# Mutating a nanobody against UPF0738 protein BpOF4_01860

Our target was the UPF0738 protein BpOF4_01860.

Target sequence: MKKLNVLEITKNSEGYAAACEHTFTQDEIKGIKAGERMLVDSDGLALIYIIEDDEQFYYVSFGQNTWPMLDEAYKTETPLILEFDSNHTLELVQLHAELDFLLENIEGNSNYGEELETAVCEVFKKTV

Starting nanobody, numbered sequentially along the chain: QVQLVETGGGLVQAGGSLRLSCAASGRTFPLNNIAWFRQAPGTEREFVALIGPFGNTNYADSVKGRFVISRDNDKNMAYLQMNSLKSEDTAIYYCGALVSRPVKGGVPVSQVDYWGQGTQVTVSS

The two are predicted to dock like this:
């Protein structure tokens, strides 16, 4: 499967860590890099961060259960680190900039659907 | 760095169906929004349908219920199934790829990053 579900996001002294499901071997993880791009999965009610290797793209899926902590990382501009396991992590660079663009792009945008827009607005409310 | 090639155009009687295909080159197809546009002689290119990377769709009002956009990411293909065709559907149909996210209210021509060459659809009455 090309999608990696984030199970939880926890805050620690160094930032925010996202634990995910995956089936990568350790050799495969070494080739993974941050894609610096976020997308929307409207039907899944999920925000997607792209990671990649030389062969393909993979989708790091932030489901609704992760959005409160994702919003905290976003609003404080704190790094979010993807943890494959205790020895392998990846900083999700450009996450704040990409999420900022998505949150503005989703508002009032029929291309994403009403259910997604409503759910995003309830959690990620823009503040002045 | 993305190339798009449309096929499946042709002549069809009103009420008939056609299926257009869009073959994409390049590794980024699974990340792109894919859109179909059309242009009749003497008009501006107009939005027809959009499909996102995860299958979310949006349609111009003029084609809702008659056209169905779909995609196959494994084959780098997008499709436009056109049913209940009318003479007003006669146009050159273009496939487009968007690297950026779609703006509100359909997709303006200026947001398309890569275009195909187009395929002619002619609906006879």
């Amino acid at each position: 499967m090309k999608k990696l579900n984030v199970l939880e996001i926890t805050k620690n002294s160094e930032g925010y860590a996202a634990a995910c499901e995956h089936t990568f071997t350790q050799d495969e993880i070494k080739g993974i890099k941050a894609g610096e791009r976020m997308l929307v999965d409207s039907d899944g009610l999920a925000l997607i961060y792209i990671i990649e290797d030389d062969e393909q793209f993979y989708y790091v899926s932030f489901g609704q259960n992760t959005w409160p902590m994702l919003d905290e990382a976003y609003k404080t501009e704190t790094p979010l680190i993807l943890e494959f396991d205790s020895n392998h992590t990846l900083e999700l660079v450009q996450l704040h900039a990409e999420l900022d663009f998505l949150l503005e792009n989703i508002e009032g945008n029929s291309n994403y659907g009403e259910e997604l827009e409503t759910a995003v607005c309830e959690v990620f409310k823009k503040t002045v | 760095q993305v190339q798009l090639v449309e096929t499946g155009g042709g002549l069809v009687q009103a009420g008939g169906s056609l299926r257009l295909s869009c073959a994409a080159s390049g590794r980024t197809f699974p990340l792109n929004n894919i859109a179909w546009f059309r242009q009749a002689p003497g008009t501006e290119r107009e939005f027809v349908a959009l499909i996102g990377p995860f299958g979310n769709t949006n349609y111009a009002d003029s084609v809702k219920g008659r056209f169905v956009i779909s995609r196959d990411n494994d084959k780098n293909m997008a499709y436009l199934q056109m049913n209940s065709l009318k003479s007003e559907d006669t146009a050159i149909y273009y496939c487009g790829a968007l690297v950026s996210r779609p703006v509100k209210g359909g997709v303006p021509v200026s947001q398309v990053d890569y275009w195909g060459q187009g395929t002619q659809v002619t609906v006879s009455s």

Every structure here was modelled, and every effect on binding was predicted from those models, not measured.

## Pro30 to Leu

We begin in the nanobody's CDR1, where Pro30, which only grazed the target's Tyr59, became Leu. This mutant was a far poorer predicted binder, so the starting design stayed.

Leu30 made the same faint contact, and the binder's Asn56 even gained packing against the target's Tyr112. The contacts don't explain the drop. Perhaps proline's rigid ring had helped shape the loop.

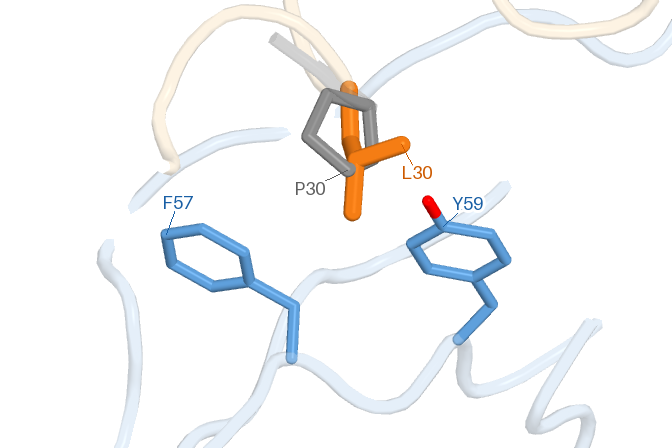
Pro30 to Leu near the target's Phe57 and Tyr59, with the old side chain gray, the new one orange and target residues blue. Here and below, any dashes link polar atoms that lie close in one sampled model; a bond that most other predictions lack is treated as absent in the text.

## Arg101 to Tyr and Val103 to Pro

In CDR3, Arg101 became Tyr and Val103 became Pro. The arginine had formed a salt bridge with the target's Glu98 and rested against its Phe101 and Leu102, close to the like charge of its Arg37. The valine's backbone had hydrogen-bonded to the target's Asn111. Together the mutations ranked better, giving a new best design so far.

Tyr101 kept the packing, hydrogen-bonded to Glu98, and added packing and a hydrogen bond at the target's Met38. Pro103's backbone reached the target's Asn109 as well as Asn111, while the binder's Lys104 picked up the target's Glu104 and Asn105. Less charge repulsion and a stiffer loop are both plausible reasons, but we can't divide the credit.

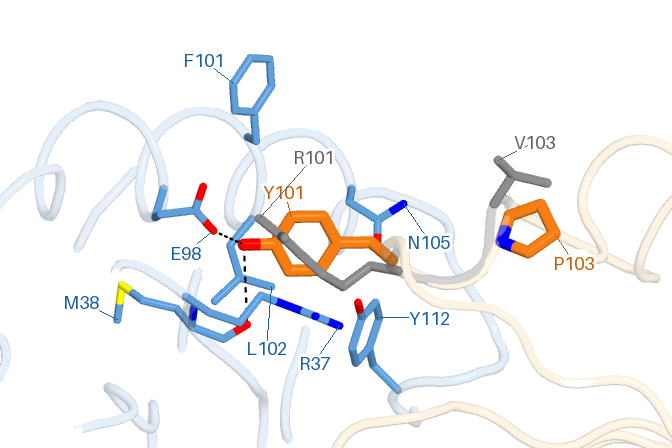
Arg101 to Tyr and Val103 to Pro, with the target's Arg37, Met38, Glu98, Phe101 and Leu102.

## Pro103 to Trp

That new proline, with its backbone bonds to the target's Asn109 and Asn111, was then exchanged for Trp. The mutation was expected to hurt, and proline stayed.

Trp103 held only the bond to Asn111. The binder's Tyr101 gained contact with the target's Leu39, but its Pro102 came away from the target's Tyr112. A bulky residue without proline's backbone constraint probably let the loop shift.

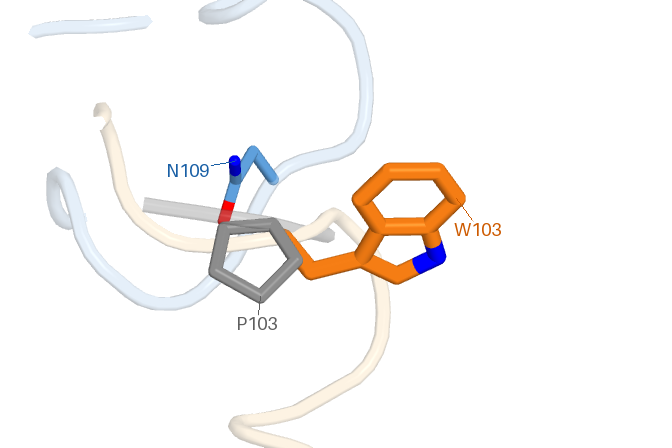
Pro103 to Trp beside the target's Asn109.

## Lys104 to Ser

One step along CDR3, Lys104 became Ser. The lysine had hydrogen-bonded to the backbone of the target's Glu104 and Glu107 and lain against its Asn105 and Asn109. The mutant ranked worse and was set aside.

Ser104 managed only Asn109 and a bond to the backbone of the target's Gly108, and the binder's Leu50 lost touch with the target's Asn111. Serine was probably too short to replace lysine, whose charged tip suits backbone carbonyls.

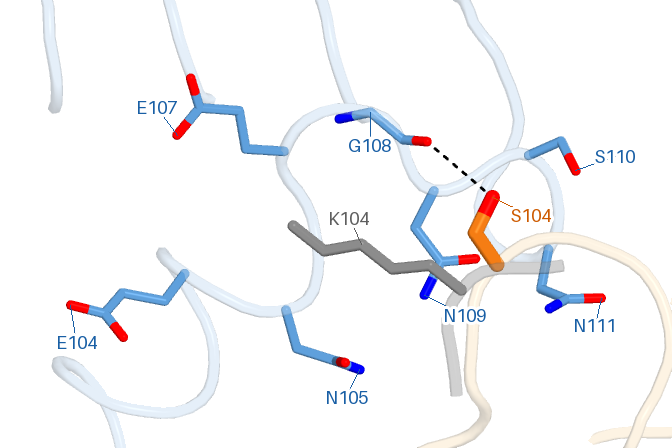
Lys104 to Ser along the target's stretch from Glu104 to Asn111, omitting residue 106.

## Asn56 to His

Over in CDR2, Asn56, which had hydrogen-bonded to the target's Ser42 and the backbone of its Asn111, became His. Here we got a better predicted binder, and it became the best design so far.

His56 packed against the target's Ser42, Asn111 and Tyr112, and hydrogen-bonded to its Asp43 and the backbone of its Ser110. The ring likely covered more of this surface while staying polar enough for it.

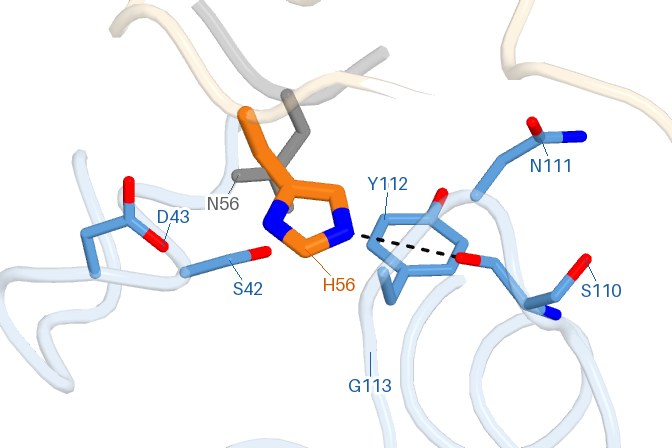
Asn56 to His among the target's Ser42, Asp43, Ser110, Asn111 and Tyr112.

## Ser100 to Ala

Back in CDR3, Ser100, which just brushed the target's Arg37, became Ala. The ranking was essentially unchanged, so serine remained.

Ala100 was equally peripheral, although the binder's Tyr101 gained a hydrogen bond to Arg37. Serine's hydroxyl apparently contributed little.

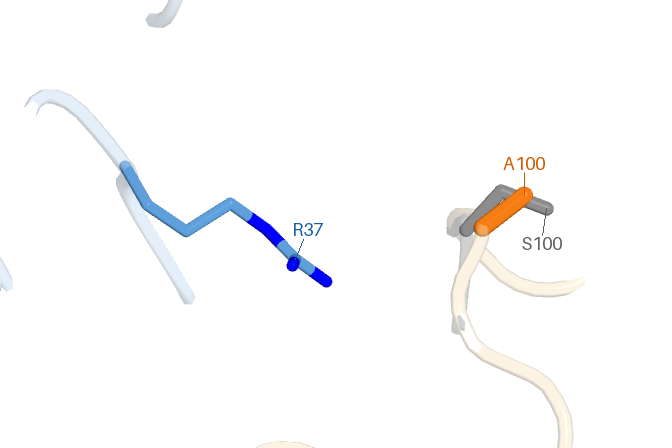
Ser100 to Ala next to the target's Arg37.

## His56 to Lys

Next, the binder's His56 became Lys. The histidine had packed against the target's Ser42, Asn111 and Tyr112 and bonded to its Asp43 and Ser110. The mutant was a comparable predicted binder, and histidine was kept.

Lys56 lay against Ser42 and Tyr112 with neither hydrogen bond. That suggests the shared packing mattered more than those bonds did.

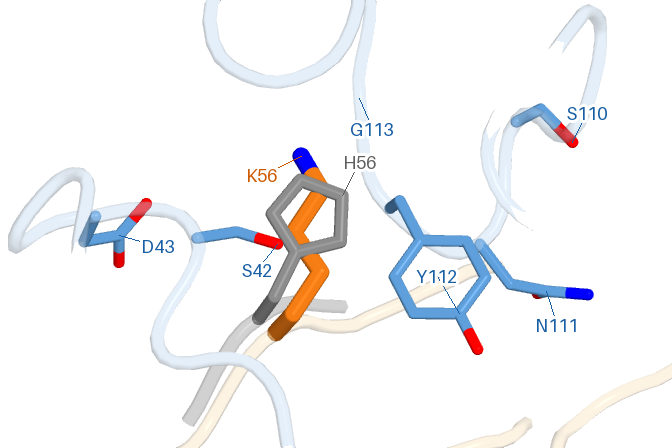
His56 to Lys near the target's Ser42, Asp43 and Tyr112.

## Ser100 to Thr

The binder's Ser100, still on the fringe of the target's Arg37, now became Thr. This was expected neither to help nor to hurt, and wasn't adopted.

Thr100 also scarcely reached Arg37, so the extra methyl group presumably had nothing to grip.

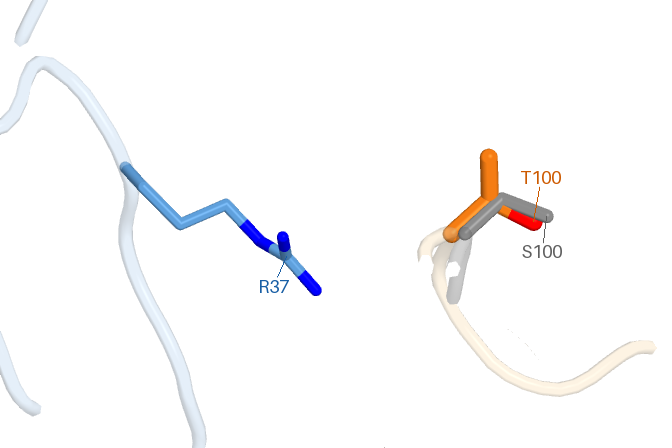
Ser100 to Thr beside the target's Arg37.

## Val99 to Leu

Its CDR3 neighbor Val99, whose backbone had hydrogen-bonded to the target's Arg37, became Leu. The two versions ranked about level, and valine stayed.

Leu99 made the same bond. Because that contact came from the main chain, a slightly longer side chain probably mattered little.

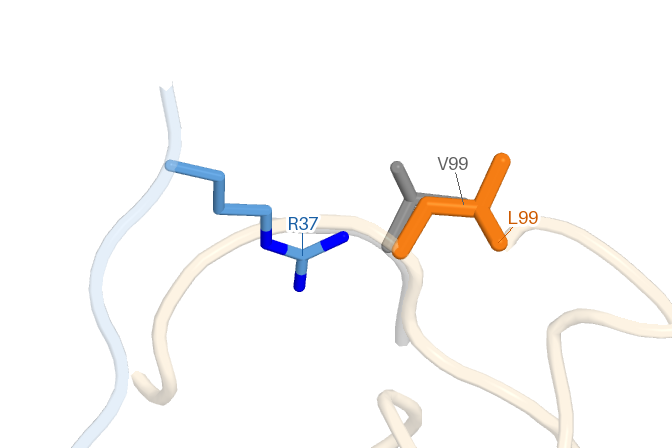
Val99 to Leu with the target's Arg37.

## Phe54 to Asn and Tyr101 to Arg

This mutant changed Phe54 to Asn in CDR2 and returned Tyr101 to Arg in CDR3. The phenylalanine had covered the target's Leu39, Val40, Asp41, Ile48 and Tyr59; the tyrosine had engaged its Met38, Glu98, Phe101 and Leu102. The pair ranked far worse, and neither was carried forward.

Asn54 touched only Asp41 and the backbone of Val40. Arg101 regained its salt bridge with Glu98 but again sat near the target's Arg37, and the binder's Asn58 lost its bond to the target's Ser110. Uncovering a largely hydrophobic patch and restoring the repulsion could both have contributed; this mutant doesn't separate them.

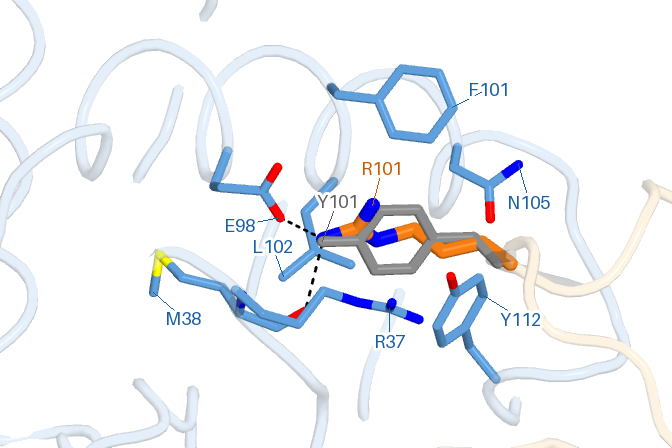
Tyr101 to Arg among the target's Arg37, Met38, Glu98, Phe101 and Leu102.

## Gly52 to Leu

Gly52, in CDR2, had made no lasting contact with the target, and it became Leu. The mutation was expected to help, and joined the best design so far.

Leu52 packed against the target's Tyr112. The binder's His56 and Asn58 both gave up hydrogen bonds to the target's Ser110, so filling empty space beside an aromatic ring seems to have outweighed those losses.

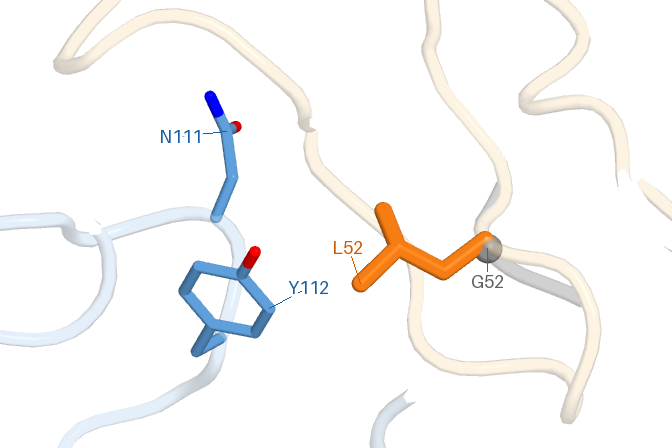
Gly52 to Leu near the target's Asn111 and Tyr112.

## His56 to Asn

With Leu52 in place, the binder's His56 went back to Asn. The histidine had by now settled against the target's Ser42, Tyr112 and Gly113, bonding to the Gly113 backbone. The reversal ranked about the same, so histidine remained.

Asn56 hydrogen-bonded to Ser42 and the backbone of the target's Asn111 and Tyr112. Why had histidine's advantage faded? Possibly Leu52 now supplied the packing against Tyr112.

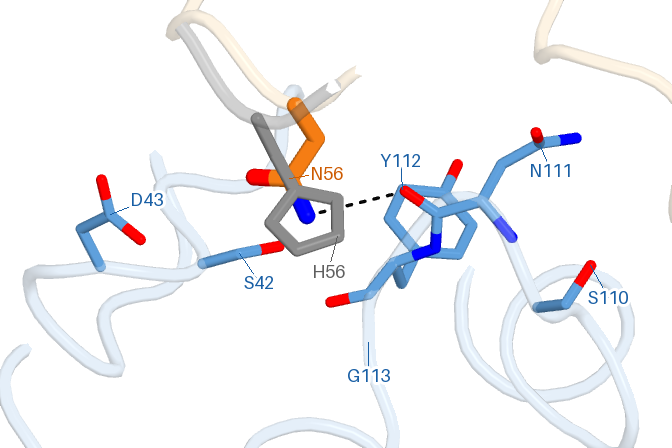
His56 to Asn with the target's Ser42, Asn111, Tyr112 and Gly113.

## Tyr101 to Phe and Lys104 to Gln

In CDR3, Tyr101 became Phe and Lys104 became Gln. The tyrosine had bonded to the target's Met38 and Glu98 and packed against its Phe101, Leu102 and Asn105. The lysine had bonded to the backbone of the target's Glu104 and Glu107. The result was a poorer predicted binder, and both mutations were dropped.

The new phenylalanine kept the packing but lost both bonds. Gln104 still reached Glu107 and lay against the target's Gly108 and Asn109, but let go of Glu104 and Asn105. From this mutant alone, either loss could have been responsible.

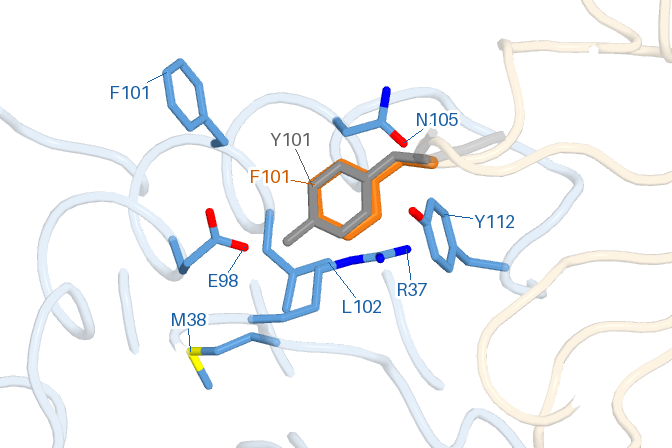
Tyr101 to Phe near the target's Met38, Glu98, Phe101, Leu102 and Asn105.

## Lys104 to Ser, with Leu52 and His56

The binder's Lys104, still contacting the target's Glu104, Asn105, Glu107 and Asn109, became Ser in this newer background. Once again the mutation was expected to hurt, and lysine stayed.

As before, Ser104 reached only the target's Gly108 and Asn109. This time the binder's Pro103 also lost its bond to Asn109, suggesting that lysine's reach helped hold the loop in place.

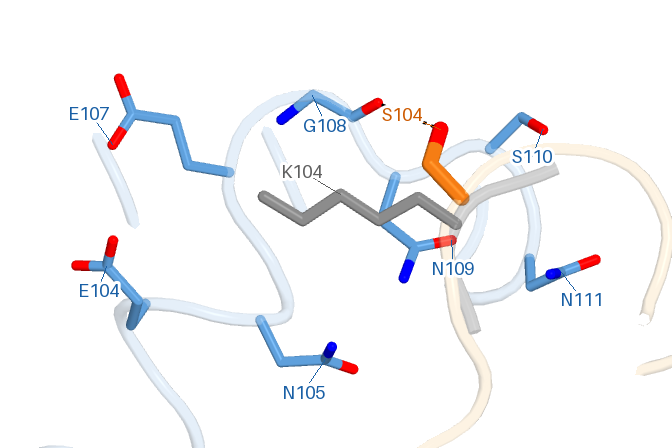
Lys104 to Ser beside the target's Glu104, Asn105, Glu107, Gly108 and Asn109.

## Tyr101 to Phe

Here the binder's Tyr101 alone became Phe, removing the hydroxyl from a residue that had bonded to the target's Met38 and Glu98. The mutant ranked much like the best design so far, which kept its tyrosine.

Both bonds vanished, while packing against the target's Phe101, Leu102 and Asn105 survived. So the ring apparently did the work, and Lys104 to Gln was the likelier cause of the earlier pair's decline.

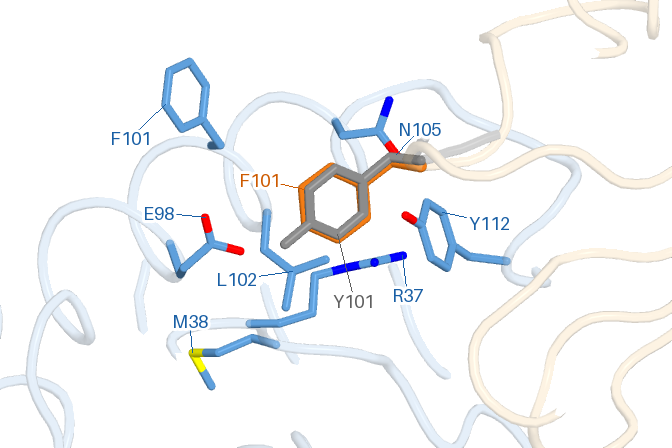
Tyr101 to Phe with the target's Glu98, Phe101, Leu102 and Asn105.

## The resulting design

The overall best carried four mutations: Gly52 to Leu, Asn56 to His, Arg101 to Tyr and Val103 to Pro. It was a far better predicted binder than the start, with a confidently modelled interface.

Final sequence: QVQLVETGGGLVQAGGSLRLSCAASGRTFPLNNIAWFRQAPGTEREFVALILPFGHTNYADSVKGRFVISRDNDKNMAYLQMNSLKSEDTAIYYCGALVSYPPKGGVPVSQVDYWGQGTQVTVSS

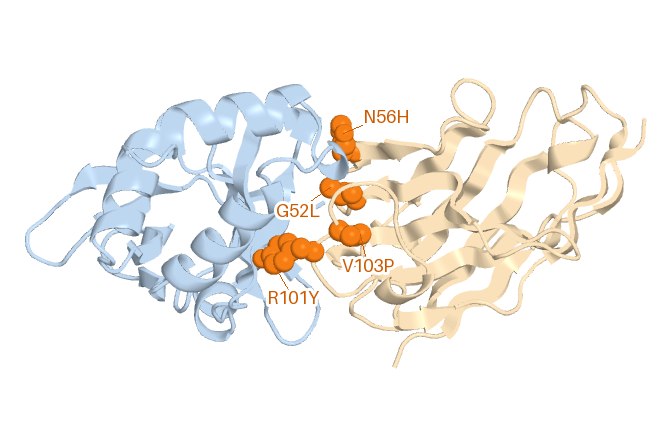
The whole final complex, with the target pale blue, the binder pale orange and the mutated side chains as orange spheres.

## What this target wants

So what did the predictions favor? In CDR3, they favored an aromatic ring at 101, Tyr or Phe, against the target's Phe101 and Leu102. They preferred Pro to Trp at 103, where the backbone met the target's Asn109 and Asn111, and a long, positive Lys at 104 to reach the backbone of its Glu104 and Glu107.

In CDR2, they favored hydrophobic Leu at 52 against the target's Tyr112. Phe54 covered the patch around the target's Leu39, Ile48 and Tyr59, though it was never tested alone. Position 56 was fairly tolerant, as were 99 and 100 toward conservative changes. In CDR1, the untested Arg27 paired with the target's Glu52, and Leu31 lay against its Ile50 and Phe57.

The predictions argued against Leu in place of Pro30, against Ser and probably Gln at 104, and against combining Asn at 54 with Arg at 101.